# Nanobody binding to nucleoside 2-deoxyribosyltransferase

The target is nucleoside 2-deoxyribosyltransferase, an enzyme that transfers deoxyribose between nucleobases.

Target sequence: MKITIVGNMSFLEKFREAKEFLEKQGHKIIVPEKDPMPEPIPPSVKKKAMEKFNENLKKSDAILVMNYTKDEKENHIGANTLMEMGMAFIIQKKIFVLNPSPEFCKDELEAIEVQFLDGDLSRIK

Starting nanobody (VHH) sequence: QWQLVESGGGLVQAGGSLRLSCTASGFTRPPDFMGWYRQTAGNEREWVAFIDLDDNTEYADSVKGRFTISRDNAKNTVYLQMNSLKPEDTAVYYCAAVFVKGRTIRIYWGQGTPVTVSS

A model of the two together, with the target as the first chain:
């Protein structure tokens, strides 16, 4: 499968490790790059980035949400990642979530029927 | 290989005007956006004005109505016309070239040009 990784960029090294593992299993993995603008960014730049993400998402089979605990927020999913999950849902792409859902968005993730991996990347077939 | 060459900074009295320019060269394609950030001592850079390839402009609230960004595509140059300058506009102004590749945002910085607005 062609899979786009999404998540908090502080975990970029974990994204790269997942890419290596999954590509050995025959998948094609897109890892985001970490070159952030200073916050806040111009709204038009954020809009362009979301539009480009959607274009690339149309070419993917799935997204992989790599949700790790950060700053005492268990398995955290940020606002941008949650928006990207919504985009994948509406255009009918598979949504894998590595770890269990954070409490605040549990209902949303159940409603869009994500596939939880329980920490095990080998469950991606 | 790539360059962002800024000019036009300096010292000006409050109420005065300055025009900054920034010329981009050596990039493999035109940036999706060009514009300016500014930075005061002890603070993070903040965006000021941006222009895209279709000449759509965007301004920070603090400069709306006083600053105007424009572009000369033939020269790969963007301009920031700064009118009605206030002491609060004192900062180092950085040209920024922004590329959007998928979800990734890449930003390249000029060297910075100091602007001082005296009261």
């Amino acid at each position: 499968m062609k899979i786009t990784i999404v998540g908090n960029m502080s975990f970029l090294e974990k994204f790269r490790e997942a890419k290596e593992f999954l590509e050995k299993q025959g998948h094609k993995i897109i890892v985001p790059e970490k070159d952030p603008m200073p916050e806040p960014i111009p709204p038009s730049v954020k809009k362009k980035a979301m539009e480009k993400f959607n274009e690339n998402l149309k070419k993917s089979d799935a997204i992989l949400v790599m949700n790790y605990t950060k700053d005492e927020k268990e398995n955290h999913i940020g606002a941008n990642t949650l928006m990207e999950m919504g985009m994948a849902f509406i255009i009918q792409k598979k949504i894998f979530v590595l770890n269990p859902s954070p409490e605040f968005c549990k209902d949303e993730l159940e409603a869009i029927e994500v596939q939880f991996l329980d920490g095990d990347l080998s469950r991606i077939k | 290989q790539w360059q962002l060459v800024e000019s036009g900074g300096g010292l000006v009295q409050a109420g005065g005007s300055l025009r900054l320019s920034c010329t981009a060269s050596g990039f493999t394609r035109p940036p999706d956006f060009m514009g300016w950030y500014r930075q005061t001592a002890g603070n993070e850079r903040e965006w000021v004005a941006f222009i895209d390839l279709d000449d759509n402009t965007e301004y920070a609230d603090s400069v709306k109505g006083r600053f105007t960004i424009s572009r000369d595509n033939a020269k790969n140059t963007v301009y920031l016309q700064m009118n009605s300058l206030k002491p609060e506009d004192t900062a180092v102004y950085y040209c920024a070239a922004v590329f959007v590749k998928g979800r990734t945002i890449r930003i390249y910085w000029g060297q910075g040009t100091p602007v001082t607005v005296s009261s």

Residues are numbered sequentially along each chain, not by an antibody scheme. The site on the target centers on a proline-rich loop from Val31 to Pro42, which includes the acidic Glu33 and Asp35, and the helical stretch from Pro43 to Asn56, which mixes nonpolar side chains with Lys48 and Lys52. Strand residues Thr4 and Ile30 lie alongside.

All complexes described here are modeled, and the binding outcomes are predictions drawn from them rather than measurements. Each variant is made from, and compared with, the best design so far, called the working design.

## CDR3 along the target loop

The first variant pairs T104K with I105Y in CDR3. Thr104 rests against target Glu33 and hydrogen-bonds to its backbone, while Ile105 contacts target Val45 and Ala49. The pair is predicted to bind worse. Lys104 only grazes the target, and Tyr105 lies against target Met37, Ile41 and Val45, hydrogen-bonding to Glu39. Binder Tyr37 also loses its packing on target Met37 and Pro38, so the new ring may disturb the framework contacts.

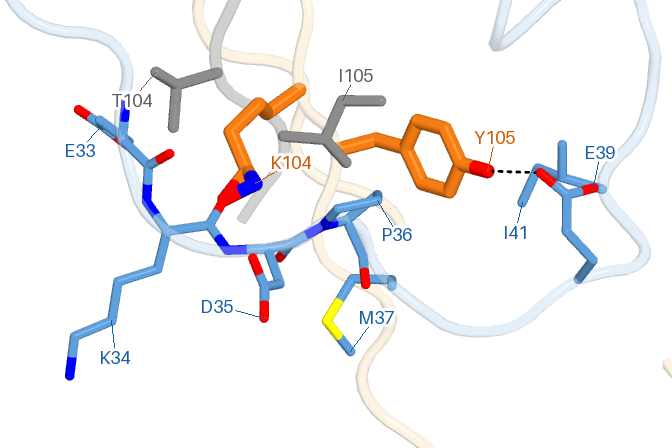
T104K and I105Y near target Glu33, Met37, Glu39 and Ile41, with old side chains in gray, new ones in orange and target residues in blue. Only one of the repeated predictions is pictured each time, with dashes for its possible hydrogen bonds; the discussion ignores those that don't recur across predictions.

R106K replaces a CDR3 arginine that forms a salt bridge with target Glu33 and touches Asp35. The mutation is predicted to be neutral and is not kept. Lys106 has no persistent contact, which suggests that the salt bridge adds little here or that a nearby positive charge suffices.

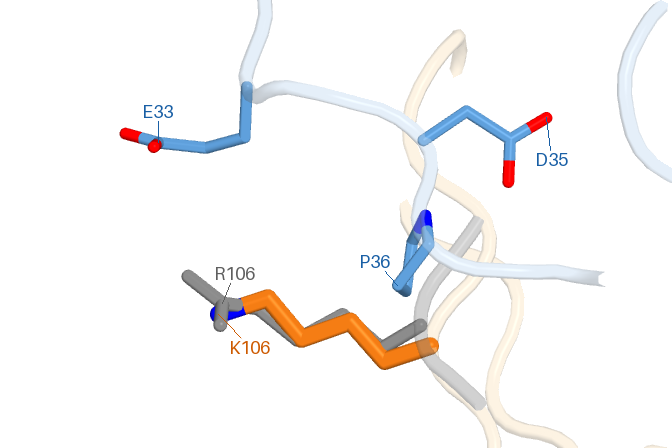
R106K beside target Glu33, Asp35 and Pro36.

## CDR1 and CDR2

F33K puts a charge in CDR1, where Phe33 sits against Ser44, Val45 and Lys48 of the target helix. Predicted affinity falls sharply. The nanobody cannot be placed reliably, so there are no new contacts to interpret. Losing the ring and bringing a positive charge toward target Lys48 are both plausible costs.

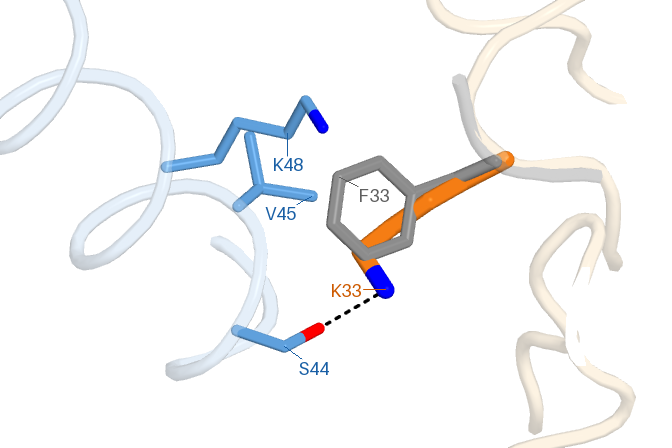
F33K with target Ser44, Val45 and Lys48.

In CDR2, D54G and D55G remove two aspartates that make no lasting contact with the target. The change is predicted to be harmless, but offers no gain and is set aside. The glycines do not engage the target either, as expected for positions outside the interface.

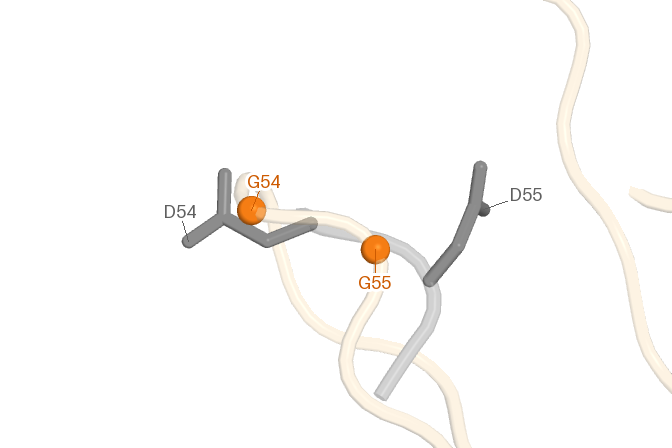
D54G and D55G, with no target residue close enough to draw.

## CDR3 between the target helix and strands

R103M and I105F are introduced together. Binder Arg103 touches target Pro32 and Phe53 and forms a salt bridge with Glu84, while binder Ile105 lies on target Val45 and Ala49. The calculation disfavors this variant. Met103 keeps the contacts with target Pro32 and Phe53 and adds Thr4, but has no salt bridge. Phe105 spreads onto target Met37 and Ile41, and binder Trp47 loses touch with the latter. Crowding by an aromatic ring at 105 is again possible, though neither mutation is tested alone.

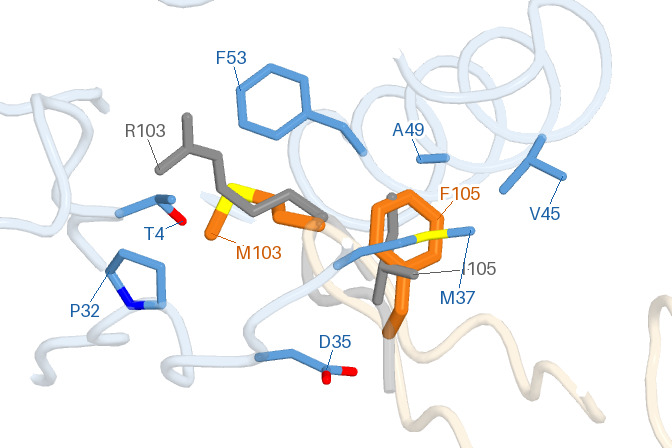
R103M and I105F among target Thr4, Pro32, Met37, Val45, Ala49 and Phe53.

F99H alters a CDR3 phenylalanine that has no stable target contact. Predicted affinity is essentially unchanged, and Phe99 stays. His99 finds no partner either, so this side chain probably matters little to the interface.

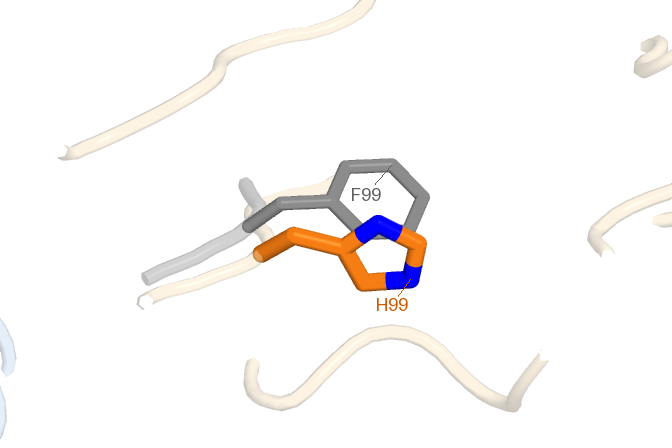
F99H, with no target residue near enough to show.

V100I adds one carbon to a CDR3 side chain lying against target Lys48, Ala49 and Lys52. The mutation is predicted to be beneficial and enters the working design. Ile100 contacts both lysines, and may cover their nonpolar stems better than valine does. The surrounding loop also adjusts: binder Ile107 gains contact with target Asp35, binder Thr104 loses its hydrogen bond to target Glu33, and binder Ile105 leaves target Ala49.

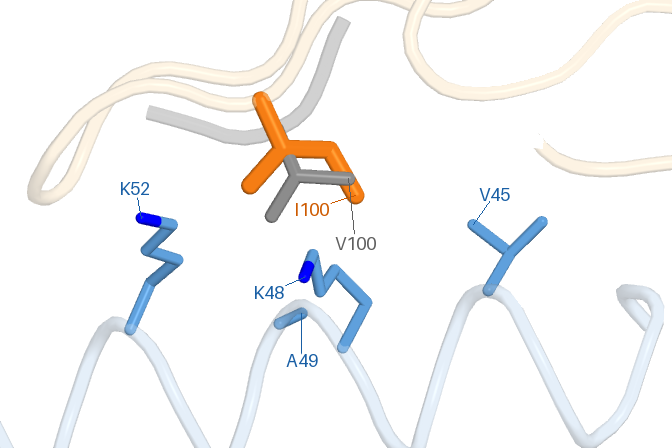
V100I against target Val45, Lys48, Ala49 and Lys52.

R103K changes the shape of a side chain while keeping its charge. In the new working design, Arg103 contacts target Ile30, Pro32, Phe53 and Asn56, hydrogen-bonds to the backbones of Ile5 and Glu33, and sits near the like-charged Lys34. Lysine is predicted to be deleterious. It retains target Pro32 and Phe53 and forms a salt bridge with Glu84, which apparently does not repay the lost packing and hydrogen bonds.

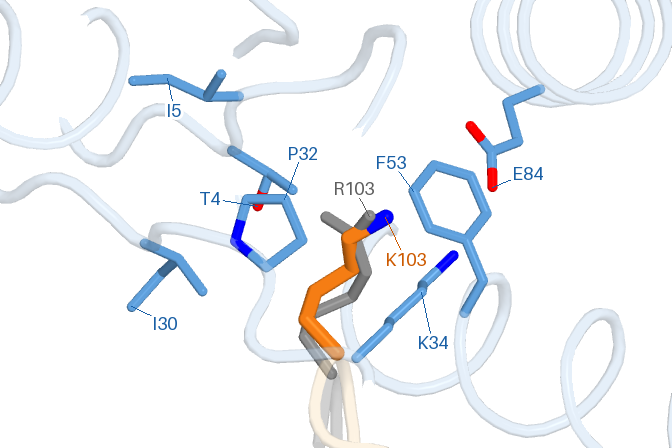
R103K with target Ile5, Ile30, Pro32, Lys34, Phe53 and Glu84.

Another variant combines F99L, at the position without target contacts, with R103Y, which replaces the same arginine beside target Pro32, Lys34 and Phe53. Predicted affinity rises, and both mutations are carried forward. Tyr103 contacts target Thr4, Val6, Ile30, Pro32, Lys34 and Phe53, keeps the backbone pairing with Glu33 and hydrogen-bonds to Glu84. Leu99 stays out of contact. Broader packing and relief of the repulsion from target Lys34 are likely explanations, although a contribution from F99L cannot be excluded.

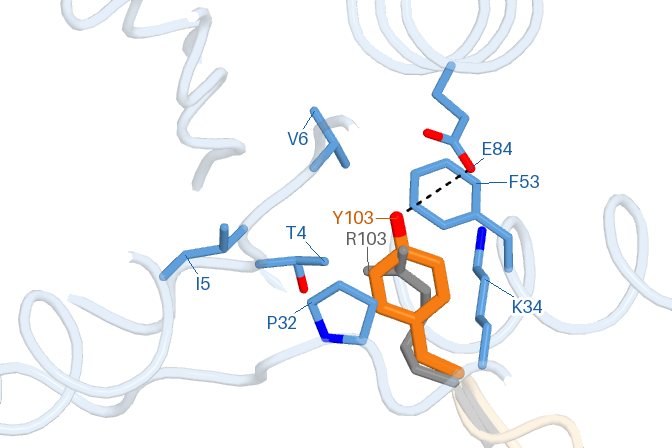
R103Y among target Thr4, Val6, Pro32, Lys34, Phe53 and Glu84.

## The CDR3 backbone edge and the CDR1 helix contact

I105V and R106S shorten neighboring CDR3 side chains. Ile105 now pairs its backbone with those of target Glu33 and Asp35 and touches Lys34. Binder Arg106 hydrogen-bonds to the target Glu33 backbone and forms a salt bridge with Asp35. The variant is strongly disfavored by the calculation. Val105 lies along target Asp35, Pro36 and Met37 without the backbone pairing, Ser106 only brushes target Pro36, and binder Tyr103 loses its backbone bond to target Glu33. CDR3 appears to slip out of register, through either mutation or both.

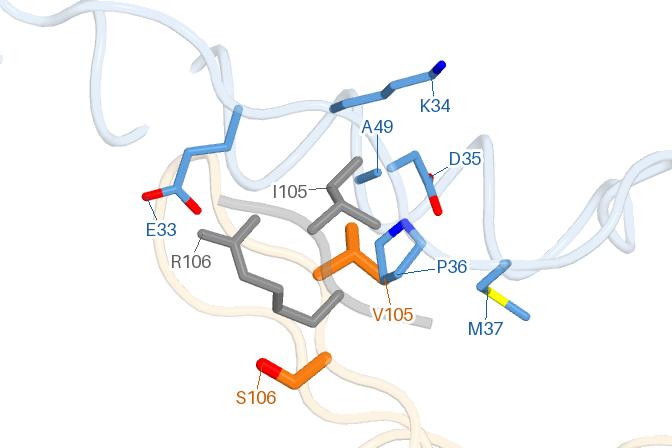
I105V and R106S along the target loop from Glu33 to Met37.

F33M exchanges the CDR1 ring on target Ser44, Val45 and Lys48 for a flexible nonpolar chain. This variant is predicted to bind far worse. Met33 reaches the same residues, but binder Trp47 and Glu58 lose contact with target Ile41 and Pro42, respectively. A rigid ring may help seat this side of the nanobody, though the contacts hardly explain the size of the drop.

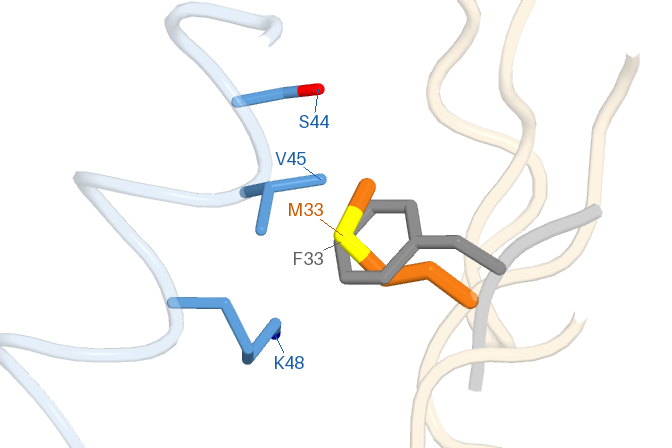
F33M against target Ser44, Val45 and Lys48.

R106Y removes the arginine that bonds to the target Glu33 backbone and pairs with Asp35. It is predicted to be very harmful. Tyr106 touches and hydrogen-bonds to target Glu33, but the salt bridge is gone. Binder Tyr103 also loses its backbone bond to target Glu33 and its contacts with Val6 and Lys34. New hydrogen bonds elsewhere in CDR3 do not seem to compensate. Given the earlier tolerance of lysine, this acidic patch probably prefers a positive partner.

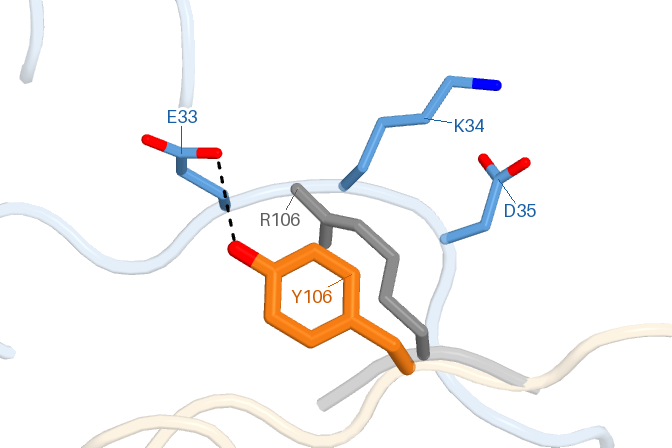
R106Y beside target Glu33, Lys34 and Asp35.

Y103W and I105R enlarge two CDR3 residues: the tyrosine reaching target Val6, Pro32, Lys34 and Glu84, and the isoleucine paired with the target loop backbone. Predicted affinity falls. Trp103 gives up those tyrosine contacts and gains target Asn56 and Leu57, while Arg105 adds target Met37 and a hydrogen bond to the Asp35 backbone. Backbone pairing survives at both positions, so the cost may come from the bulkier ring or the new charge near target Lys34.

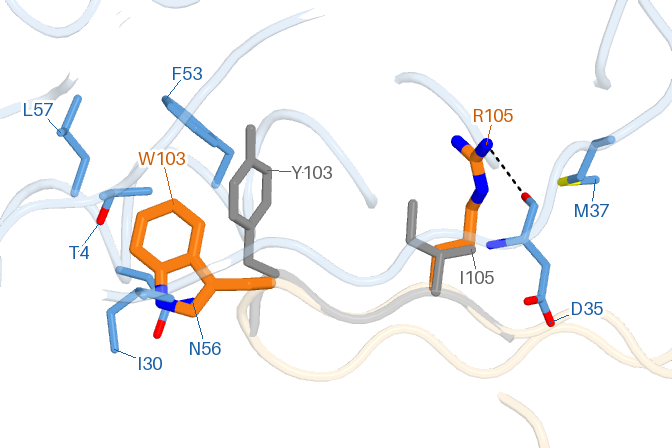
Y103W and I105R with target Thr4, Ile30, Asp35, Met37, Phe53, Asn56 and Leu57.

F33I places a branched side chain where binder Phe33 meets target Ser44, Val45 and Lys48. The mutation is predicted to be deleterious. Ile33 misses target Ser44, and binder Trp47 and Tyr103 lose target Ile41 and Ile30, respectively. As with methionine, nonpolar character alone seems unable to replace the broad aromatic face.

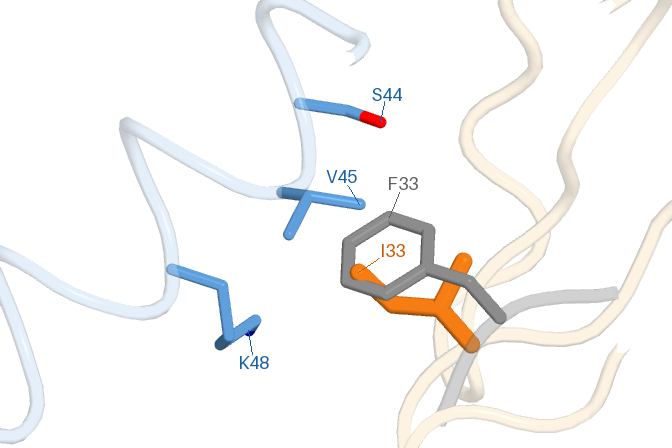
F33I next to target Ser44, Val45 and Lys48.

## The CDR3 tip

I100V restores the original valine, and G102A adds a methyl group nearby. In the working design, Ile100 contacts target Lys48, Ala49 and Lys52, while Gly102 skims target Lys52 and Phe53. The pair is predicted to bind worse. Val100 keeps the same partners and Ala102 meets target Asn56, but binder Tyr103 loses target Val6, Lys34 and the hydrogen bond to Glu84. This fits the earlier preference for isoleucine, although the alanine may also reshape the tip.

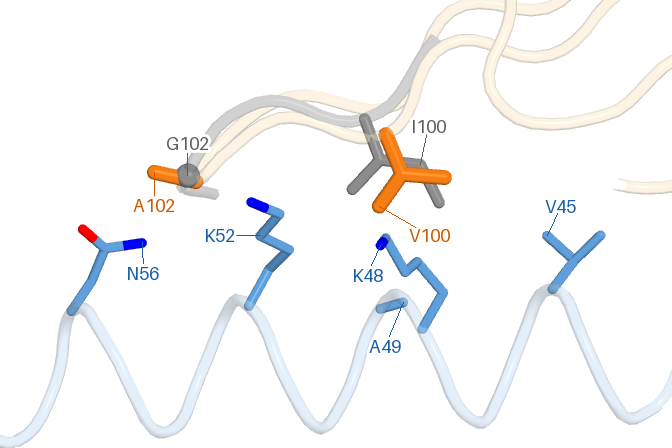
I100V and G102A along target Val45, Lys48, Ala49, Lys52 and Asn56.

Y103T puts a small polar residue in place of the ring that spans target Thr4, Val6, Ile30, Pro32, Lys34 and Phe53 and bonds to Glu84. The calculation favors it, and Thr103 joins the working design. It touches target Pro32, Phe53 and Asn56 and keeps the backbone bond to Glu33. This smaller footprint does not itself explain the gain. One possibility is that threonine, being beta-branched, suits the extended backbone that pairs with the target loop.

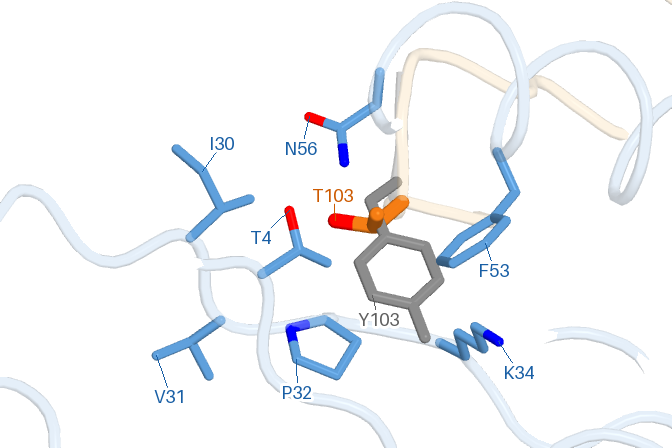
Y103T among target Thr4, Ile30, Pro32, Lys34, Phe53 and Asn56.

I100E and T104Y replace the isoleucine on target Lys48, Ala49 and Lys52 and the threonine on target Glu33. Predicted affinity falls steeply, and neither is kept. Glu100 forms salt bridges with both lysines but approaches the like-charged target Glu55, and Tyr104 lies on target Ile30 and Pro32. Binder Thr103 loses target Pro32, Phe53 and its backbone bond to Glu33. The new ion pairs seem insufficient to offset a displaced tip, though the two mutations' effects cannot be separated.

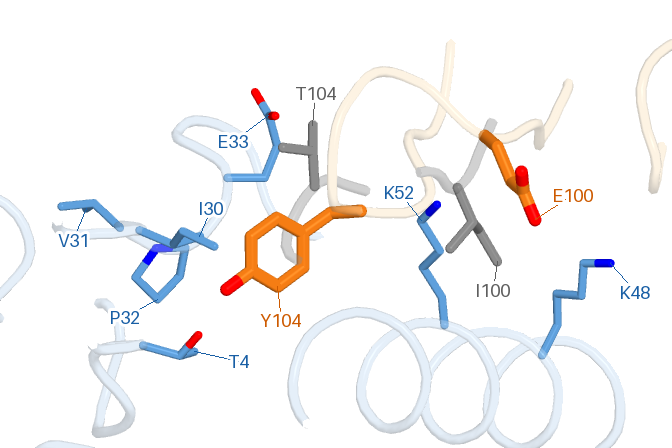
I100E and T104Y with target Ile30, Pro32, Glu33, Lys48 and Lys52.

## The whole interface

The best design overall carries F99L, V100I and R103T, the last reached by way of tyrosine. It is predicted to bind far better than the starting nanobody, and its interface is modeled with confidence.

Final sequence: QWQLVESGGGLVQAGGSLRLSCTASGFTRPPDFMGWYRQTAGNEREWVAFIDLDDNTEYADSVKGRFTISRDNAKNTVYLQMNSLKPEDTAVYYCAAVLIKGTTIRIYWGQGTPVTVSS

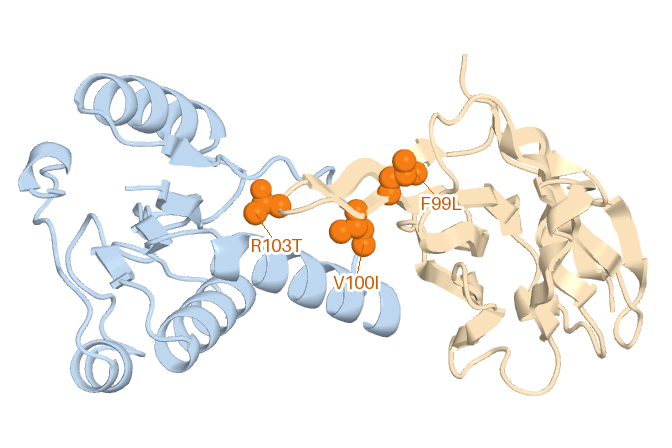
The final complex, with the target in pale blue, the binder in pale orange and side chains that differ from the start as orange spheres.

On the target helix, the predictions favor phenylalanine at binder position 33 and isoleucine at 100. Along the target loop, they favor a CDR3 whose backbone at 103 and 105 pairs with target Glu33 and Asp35. Small, uncharged threonine is the best residue tested at 103, and 106 appears to need a positive charge. Binder Thr104 and Ile105 are best retained, though they are only changed in paired mutations.

Binder Tyr37, Arg45, Trp47, Phe50, Ile107 and Trp109 cover the target's proline-rich stretch, and binder Glu58 hydrogen-bonds to target Ser44, but these positions are untested. Binder positions 54, 55 and 99 tolerate the changes tried.

The predictions argue against replacing binder Phe33, removing the charge at 106, or placing lysine at 103, and every variant with a bulkier residue at 104 or 105 is disfavored. On this target, an added salt bridge or a longer list of contacts is not enough to raise predicted affinity, especially when it comes at the expense of backbone pairing.